A phenylalanine juts from a β-strand of the target, acetyl-CoA carboxylase from Lacticaseibacillus, offering an aromatic ring in a site that mixes hydrophobic and charged side chains. Its intended partner is a minibinder of 94 residues. Every structure and change in binding described here is a computational prediction, not an observation.

Target: MNKDAKIICDRIDQHFHPRRNHQYHIDVVNVSFLGKFNFFYKDMSKTERQRSIPLHSVESQDIEYLQQILRGISEHTNLSFEFHGFINGERWASNDRIIERQPSEMELSDGNPF

Starting binder: MEEVIKELLKNPSDYEVEIIPLKKGAVPKSAKNFDFDDKYDFYLAYLKPKGAPKGDIVLVLQTEDGEAFALPLLRDLTNEEIRRELRRLEREAQ

Modelled complex:
């Protein structure tokens, strides 16, 4: 297993105690300006506040390397990923499909000319 | 402060850097969707590569173990935009 993927998986296991009425996913934040991918564990509930827990900061801006990490995590857990901080139209290296990212606050407000 | 910068940047000398500590639980509105635990230390950081016309503002989260995580807040800002937006984010995080 990739060294960064192993760290992330070990830290997921430390925090993952599935509870009724909770949903979980992993936030992947591309901080391309710094050459990092930051991983957070998100715990969501209808009755409790959502919580984000930092997992690991990966020293890379290489999409192929990111894909190796994501594959390693997917082999370990069924948690889904949400992608933040990627630019619009960025594509996966393996299949050339668009990375389905969450829009930024700036992009949402910039779409309103008035 | 130097420790956070070293955790955040591989080569800090390549950047113009300003880092501002935030009060406990005082996170800008644009970052509240992540809903981080109050036990982490938070900073605003302005980062611009030396010689570049534009830089970024990020929220920095530091864990008890000293690891630093960045959340991008605003990208591709000119020097004037950085000054204006940094003041706004600081007020927002009051």
């Amino acid at each position: 297993m990739n060294k960064d993927a192993k760290i992330i998986c070990d830290r997921i296991d430390q925090h993952f105690h599935p509870r009724r009425n909770h949903q979980y996913h992993i936030d992947v934040v591309n901080v391309s300006f710094l050459g990092k991918f930051n991983f957070f564990y998100k715990d969501m509930s209808k009755t409790e506040r959502q919580r984000s827990i930092p997992l690991h900061s990966v020293e890379s801006q290489d999409i192929e390397y990111l894909q190796q990490i994501l594959r390693g995590i997917s082999e370990h857990t069924n948690l889904s990923f949400e992608f933040h901080g990627f630019i619009n139209g960025e594509r996966w290296a393996s299949n050339d499909r668009i990375i389905e990212r969450q829009p930024s606050e700036m992009e949402l407000s910039d779409g309103n000319p008035f | 402060m130097e420790e956070v910068i070293k955790e955040l940047l591989k080569n800090p000398s390549d950047y113009e850097v300003e880092i501002i500590p935030l009060k406990k639980g005082a996170v800008p509105k644009s970052a509240k969707n992540f809903d981080f635990d109050d036990k982490y230390d938070f900073y605003l950081a302005y980062l611009k590569p030396k010689g570049a016309p534009k830089g970024d503002i990020v929220l920095v989260l530091q864990t008890e173990d000293g690891e630093a995580f960045a959340l991008p807040l605003l990208r591709d800002l000119t020097n004037e935009e950085i000054r204006r937006e940094l003041r706004r984010l600081e007020r927002e995080a009051q």

That phenylalanine is the target's Phe40, and the binder's Phe36 and Phe69 rest against it. Each trial edits the best design so far, called the template, and is compared with it.

What happens when E18L and I20L put leucines on the binder's first strand? The variant ranks about level, and the template stays. Neither position keeps a steady hold on the target before or after, so the added hydrophobic surface has no evident partner there.

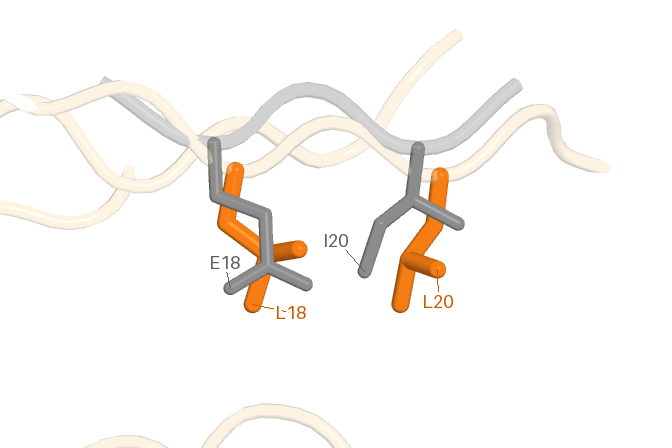
E18L and I20L, with old side chains gray and new ones orange; target residues, otherwise blue, are too distant to be drawn. Here and below, any dashes link polar atoms that lie close in one sampled model; only those that persist from model to model count as bonds in the text.

How do E67P and F69I, both on the fourth strand, fare? They rank far lower and are dropped. In the template, Glu67 forms a salt bridge with target Arg11, and Phe69 lies against target Asn38, Phe40 and the stretch from Pro54 to Ser57. The variant cannot be placed reliably. Proline may distort the strand, and isoleucine may cover too little surface, but their effects cannot be separated.

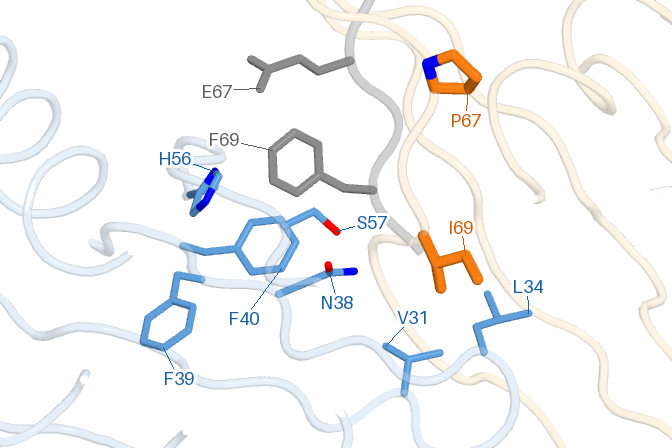
F69I and E67P, laid onto the template's pose, near target Asn38, Phe40, His56 and Ser57.

What about L8P in the first helix with L61G on the third strand? This pair underperforms badly in silico and is discarded. Binder Leu8 and Leu61 normally meet target Leu34 and Pro54 respectively, whereas the variant has no dependable binding arrangement. Proline tends to break helices and glycine loosens strands, so the fold itself may suffer.

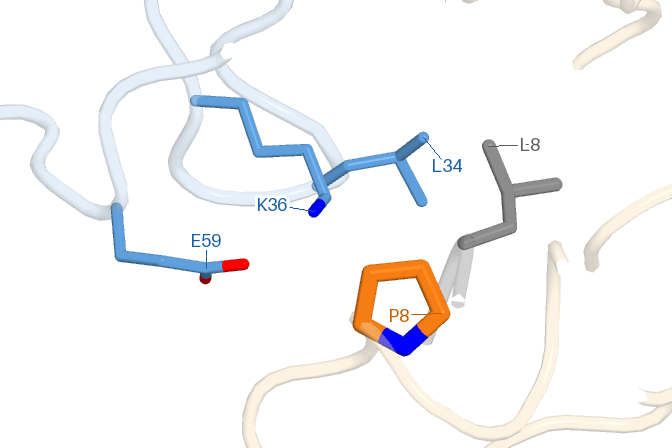
L8P, laid onto the template's pose, beside target Leu34, Lys36 and Glu59.

Does D35S, in a binder loop, make a difference? The ranking hardly moves, and the template stands. Binder Asp35 touches target Gln50 and pairs its charge with Arg49. Serine stays against Gln50 and trades the salt bridge for a backbone hydrogen bond with target Ser52, possibly an even exchange.

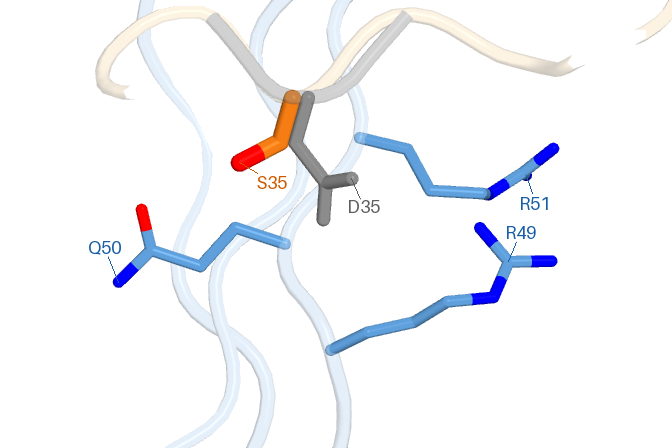
D35S beside target Arg49, Gln50 and Arg51.

What does F34W do in the same loop? The variant is predicted to bind more tightly and becomes the template. Like the phenylalanine it replaces, binder Trp34 lies on target Asp27, Val29 and His84 and bonds through its backbone to Ser52. Its packing shifts from Ser52 to target Phe40, suggesting that the larger ring system spans this patch more fully.

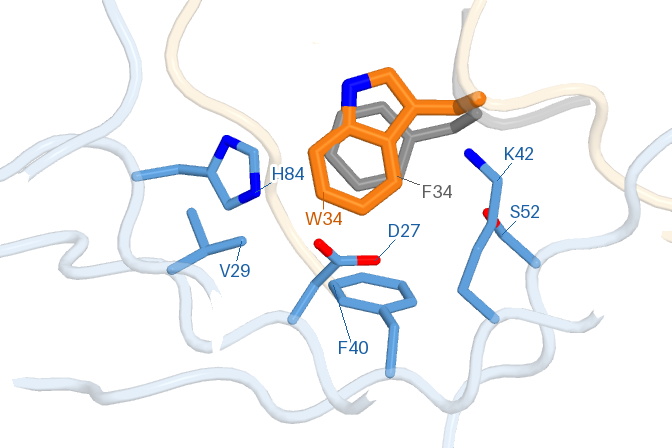
F34W among target Asp27, Val29, Phe40, Ser52 and His84.

And if D35S is combined with L61V on the third strand? The pair comes out ahead in the prediction, and both edits are kept. Binder Ser35 again exchanges the bridge to target Arg49 for a backbone bond with Ser52. Val61 only grazes target Pro54, where leucine sat firmly, and binder Ala70 leaves target Val31. These contacts do not explain the gain. The earlier tie for D35S points toward valine or the combination, though the template has since changed.

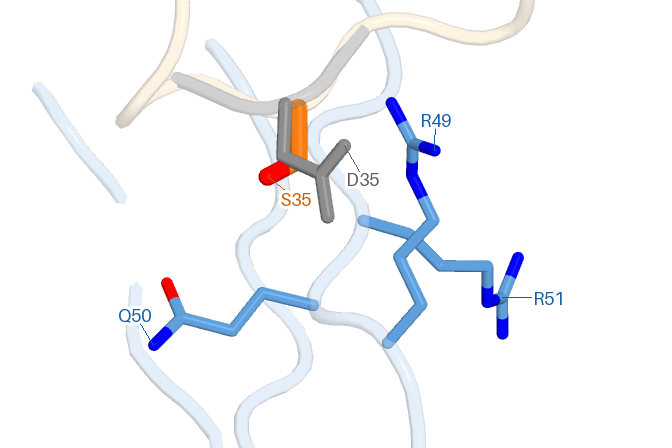
D35S with target Arg49, Gln50 and Arg51 nearby.

Where do L9I, just past the first helix, and F69W leave the design? It ranks far lower, so neither is retained. Binder Ile9 nearly loses the hold leucine had on target Leu34, while Trp69 keeps the same neighbours as phenylalanine. Despite some new packing elsewhere, backbone bonds from binder Glu7 to target Lys36 and from binder Trp34 to target Ser52 disappear, hinting at a shifted fit.

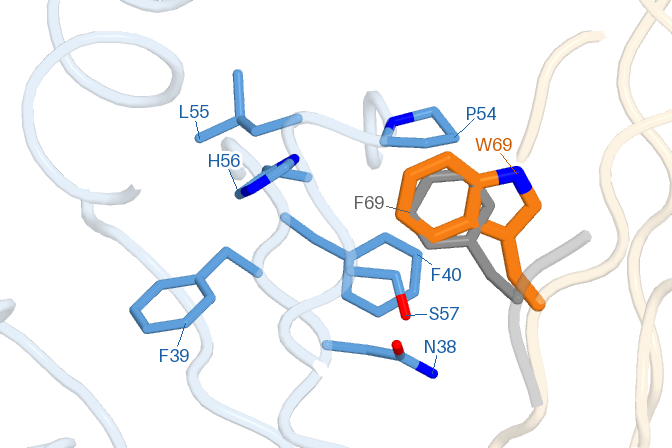
F69W against target Asn38, Phe40 and Pro54 through Ser57.

Does L71I, which moves a side-chain branch on the fourth strand, matter? The prediction is roughly a tie, and the template keeps leucine. The side chain switches from target Val29 to Phe40. Binder Ser35 gains a hydrogen bond to target Gln50 and binder Phe36 reaches target Pro54, but Trp34 loses its bonds to target Ser52, so the changes may cancel.

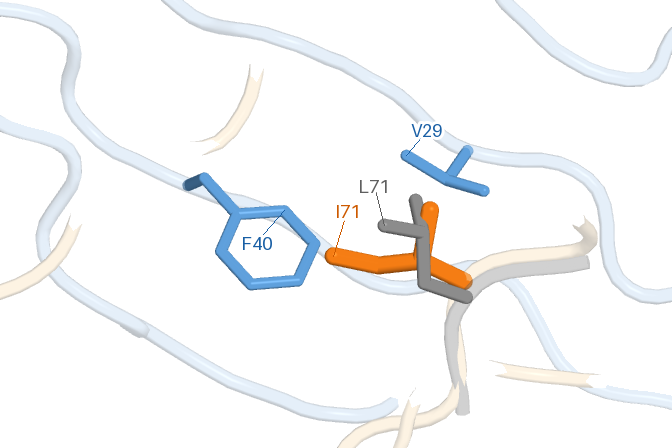
L71I beside target Val29 and Phe40.

What comes of F42I on the second strand? It outperforms the template in silico and is carried forward. Neither side chain touches the target steadily, so the effect is probably indirect, perhaps through repacking once the ring is gone. Among the shifts elsewhere, binder Leu71 gains target Phe40 and Ser35 bonds to target Gln50, while Trp34 loses a backbone bond with target Ser52.

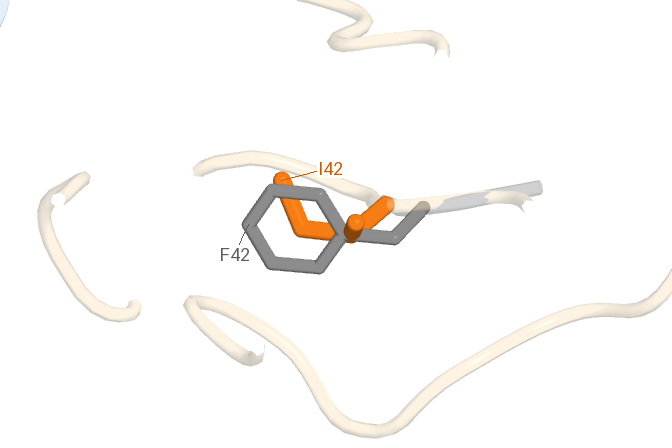
F42I, with no target residue close enough to be drawn.

How does the design respond to E7I in the first helix and R75T on the fourth strand? It ranks about the same, and both are set aside. Binder Ile7 merely brushes target Lys36, to which Glu7 made a backbone bond, and Leu8 loses its bond there too. Position 75 swaps a glancing contact with target Ile87 for one with Met106. These Lys36 bonds appear dispensable.

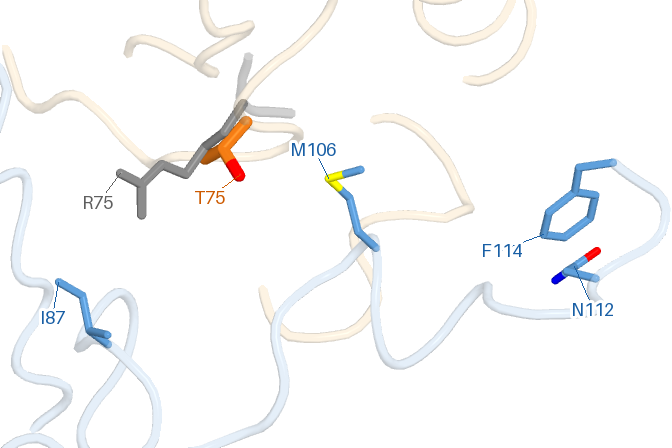
R75T near target Ile87, Met106, Asn112 and Phe114.

What if E7K reverses that helix charge, together with L71I? The variant ranks higher and becomes the template. Binder Lys7 preserves the backbone bond to target Lys36, while Ile71 keeps target Phe40 and releases Val29. L71I alone tied on an earlier template, so the charge change may contribute, but no new contact accounts for the gain.

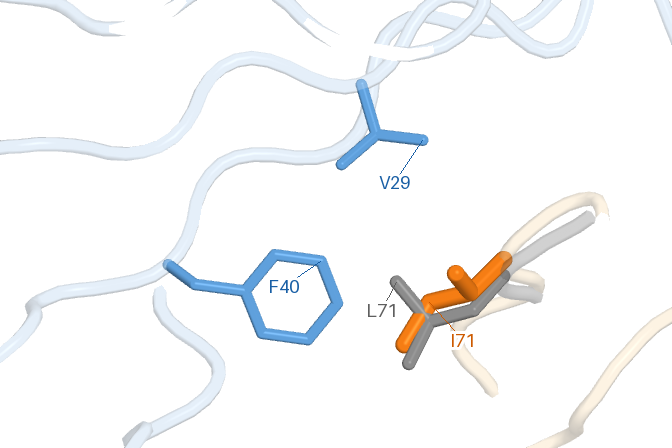
L71I next to target Val29 and Phe40.

Is anything changed by L74M, further along the fourth strand? Predicted binding is essentially unchanged, and leucine stays. Both side chains rest on target Met106, consistent with one hydrophobic residue standing in for another of similar size.

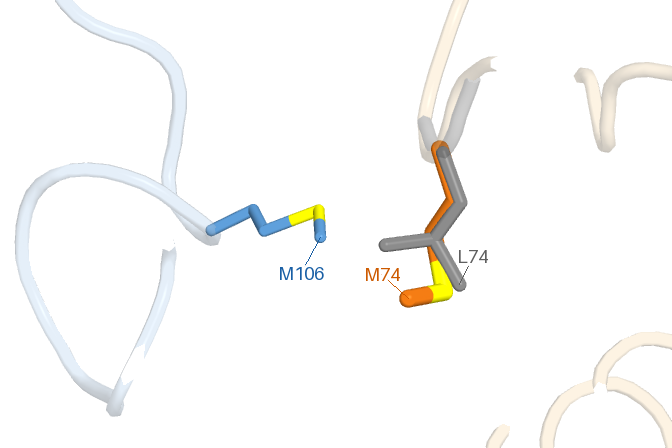
L74M against target Met106.

What follows from W34V in the binder's loop? The variant is predicted to bind far more weakly, and tryptophan remains. Where Trp34 covers target Asp27, Val29, Phe40 and His84, valine only skims Ser52. A salt bridge appears between binder Asp37 and target Arg51, but apparently cannot replace that broad ring contact.

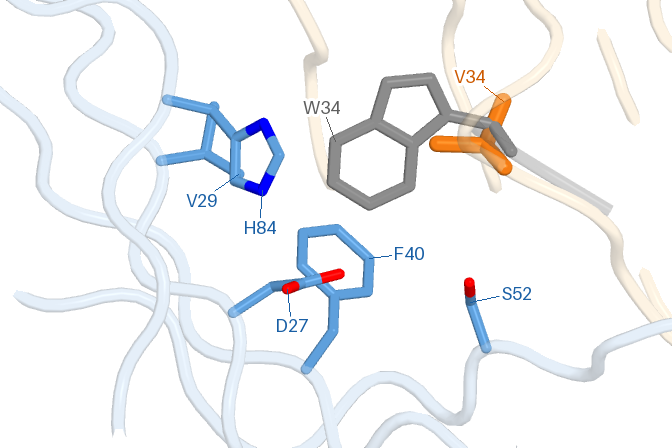
W34V among target Asp27, Val29, Phe40, Ser52 and His84.

How do the loop edits K32L and Y40R compare with the template? They come out behind in the prediction and are dropped. Binder Lys32 bonds through its backbone to target Gln50, which Leu32 scarcely reaches. Arg40 still meets target Pro54, though a flexible charged chain may suit proline less well than an aromatic face does. Either edit could be responsible.

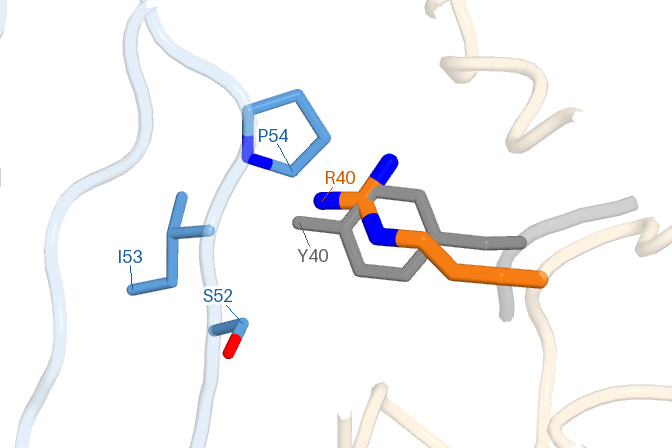
Y40R beside target Ser52, Ile53 and Pro54.

What about I42Q on the second strand with I82A in the second helix? The pair holds about level, leaving the template as it is. Neither position has a lasting target contact before or after, although the binder loses interactions with target Lys36 and Gln50 elsewhere. Tolerance of glutamine suggests that binder position 42 does not specifically need a hydrophobic side chain.

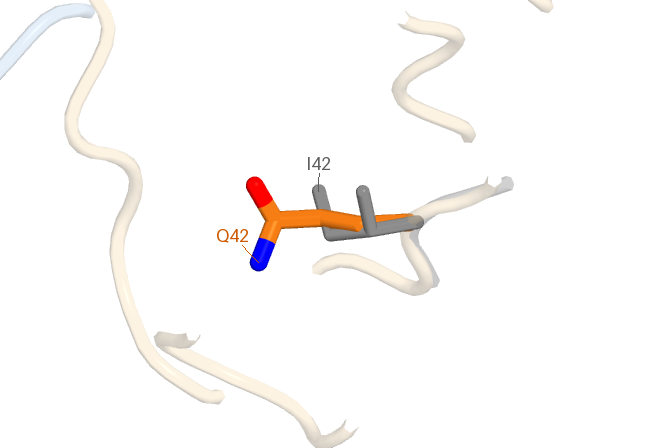
I42Q, with no target residue within drawing distance.

Do the neighbouring fourth-strand edits F69Y and A70P alter the ranking? Not appreciably, and neither is adopted. Binder Tyr69 keeps the ring's contacts and adds a hydrogen bond to the backbone of target His56. Pro70 retains the bond to target Asn38 and adds packing against Val31, Leu34 and Lys36. Losses elsewhere, including the bridge from binder Glu67 to target Arg11, may offset these gains.

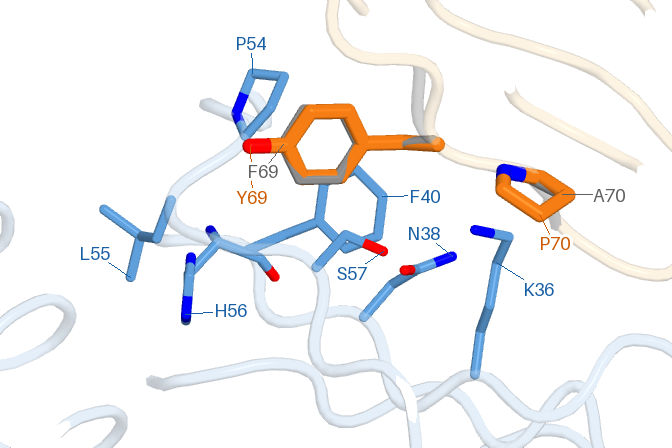
F69Y and A70P near target Lys36, Asn38, Phe40 and Pro54 through Ser57.

What does L74S, a small polar replacement on that strand, bring? The result in silico is about even, so the template is unchanged. Serine almost loses leucine's contact with target Met106, and binder Arg75 gives up a bond to target Gly85, while Ala70 picks up target Val31. Together with the methionine result, this suggests that position 74 contributes little in this template.

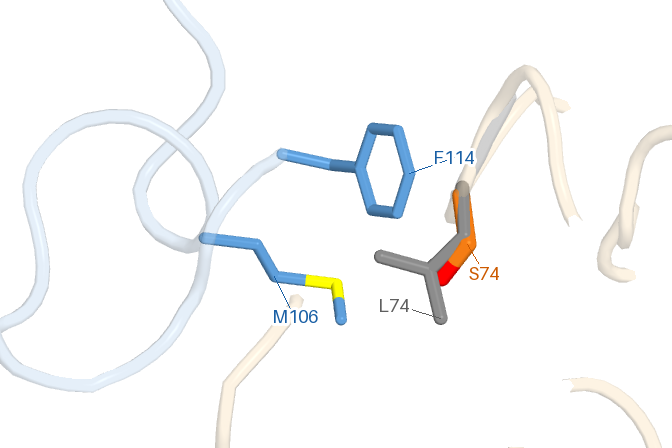
L74S near target Met106 and Phe114.

How does F69W fare on its own? It underperforms in silico, and phenylalanine stays. Tryptophan meets the same target residues, but binder Glu67 loses target Arg11 and binder Lys7 loses target Lys36, even as salt bridges form to target Glu59 and Arg49. The bulkier ring may nudge the binder out of position. The drop is smaller than with L9I included, though the templates differ.

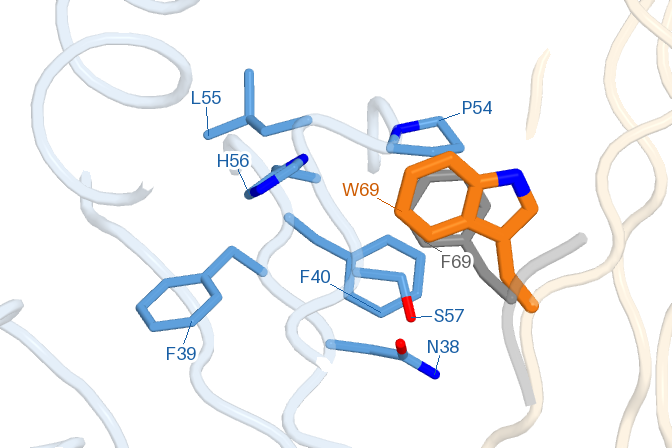
F69W beside target Asn38, Phe40 and Pro54 through Ser57.

What happens with N33Y in the loop and I82A in the second helix? The variant is predicted to bind more tightly, and both edits are kept. Binder Tyr33 preserves asparagine's backbone bonds to target Lys42 and Glu105. In place of a side-chain bond to Lys42, it hydrogen-bonds to target His25 and Asp27 and lays its ring against Asp27, Lys42 and His84. Binder Asp56, Pro72 and Leu73 also engage target Phe114, while some hydrogen bonds elsewhere lapse. Position 82 still has no steady target contact, so tyrosine is the likelier cause, although it is not tested alone.

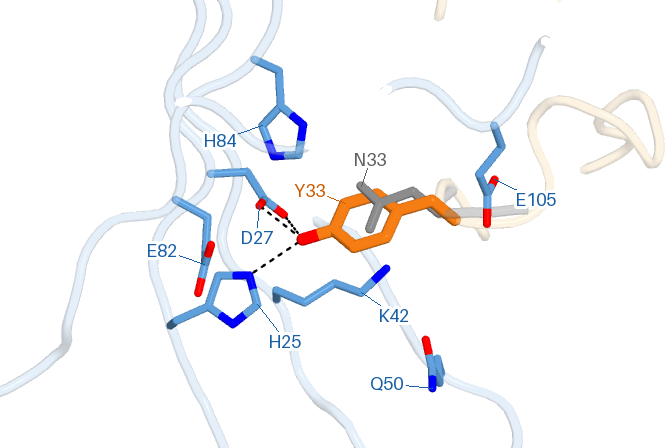
N33Y among target His25, Asp27, Lys42, His84 and Glu105.

This variant is the best of the series and ranks far higher than the start, with a confidently predicted interface. It carries E7K, N33Y, F34W, D35S, F42I, L61V, L71I and I82A.

Final binder: MEEVIKKLLKNPSDYEVEIIPLKKGAVPKSAKYWSFDDKYDIYLAYLKPKGAPKGDIVLVVQTEDGEAFAIPLLRDLTNEEARRELRRLEREAQ

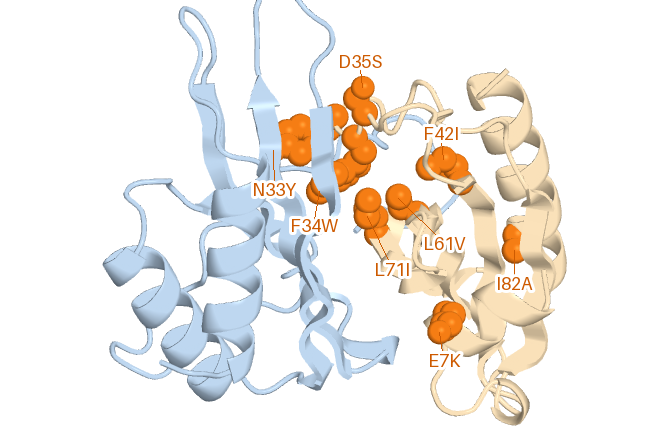
The final complex, with the target pale blue, the binder pale orange and side chains that differ from the start as orange spheres.

Against this target, the predictions favor aromatic side chains fitted to the exposed faces of its strands. Binder position 34 does best with tryptophan, covering target Asp27, Val29, Phe40 and His84. Position 69 suits phenylalanine beside target Asn38, Phe40 and Pro54, with tyrosine tolerated alongside A70P. At position 33, tyrosine appears to supply both a ring for packing and a hydroxyl for target His25 and Asp27.

Around these, the favored design keeps Leu8 and Leu9 on target Leu34, Tyr40 on target Pro54, Ile71 on target Phe40 and Glu67 paired with target Arg11, though their individual worth is less certain. Binder positions 35 and 74 tolerate the substitutions tried, and position 42 does better with isoleucine than phenylalanine despite lacking a steady target contact. The predictions argue against a small side chain at binder position 34 and against tryptophan at 69. From paired edits, they also counsel caution with proline at 8 or 67, glycine at 61, isoleucine at 9 or 69, and leucine at 32 with arginine at 40.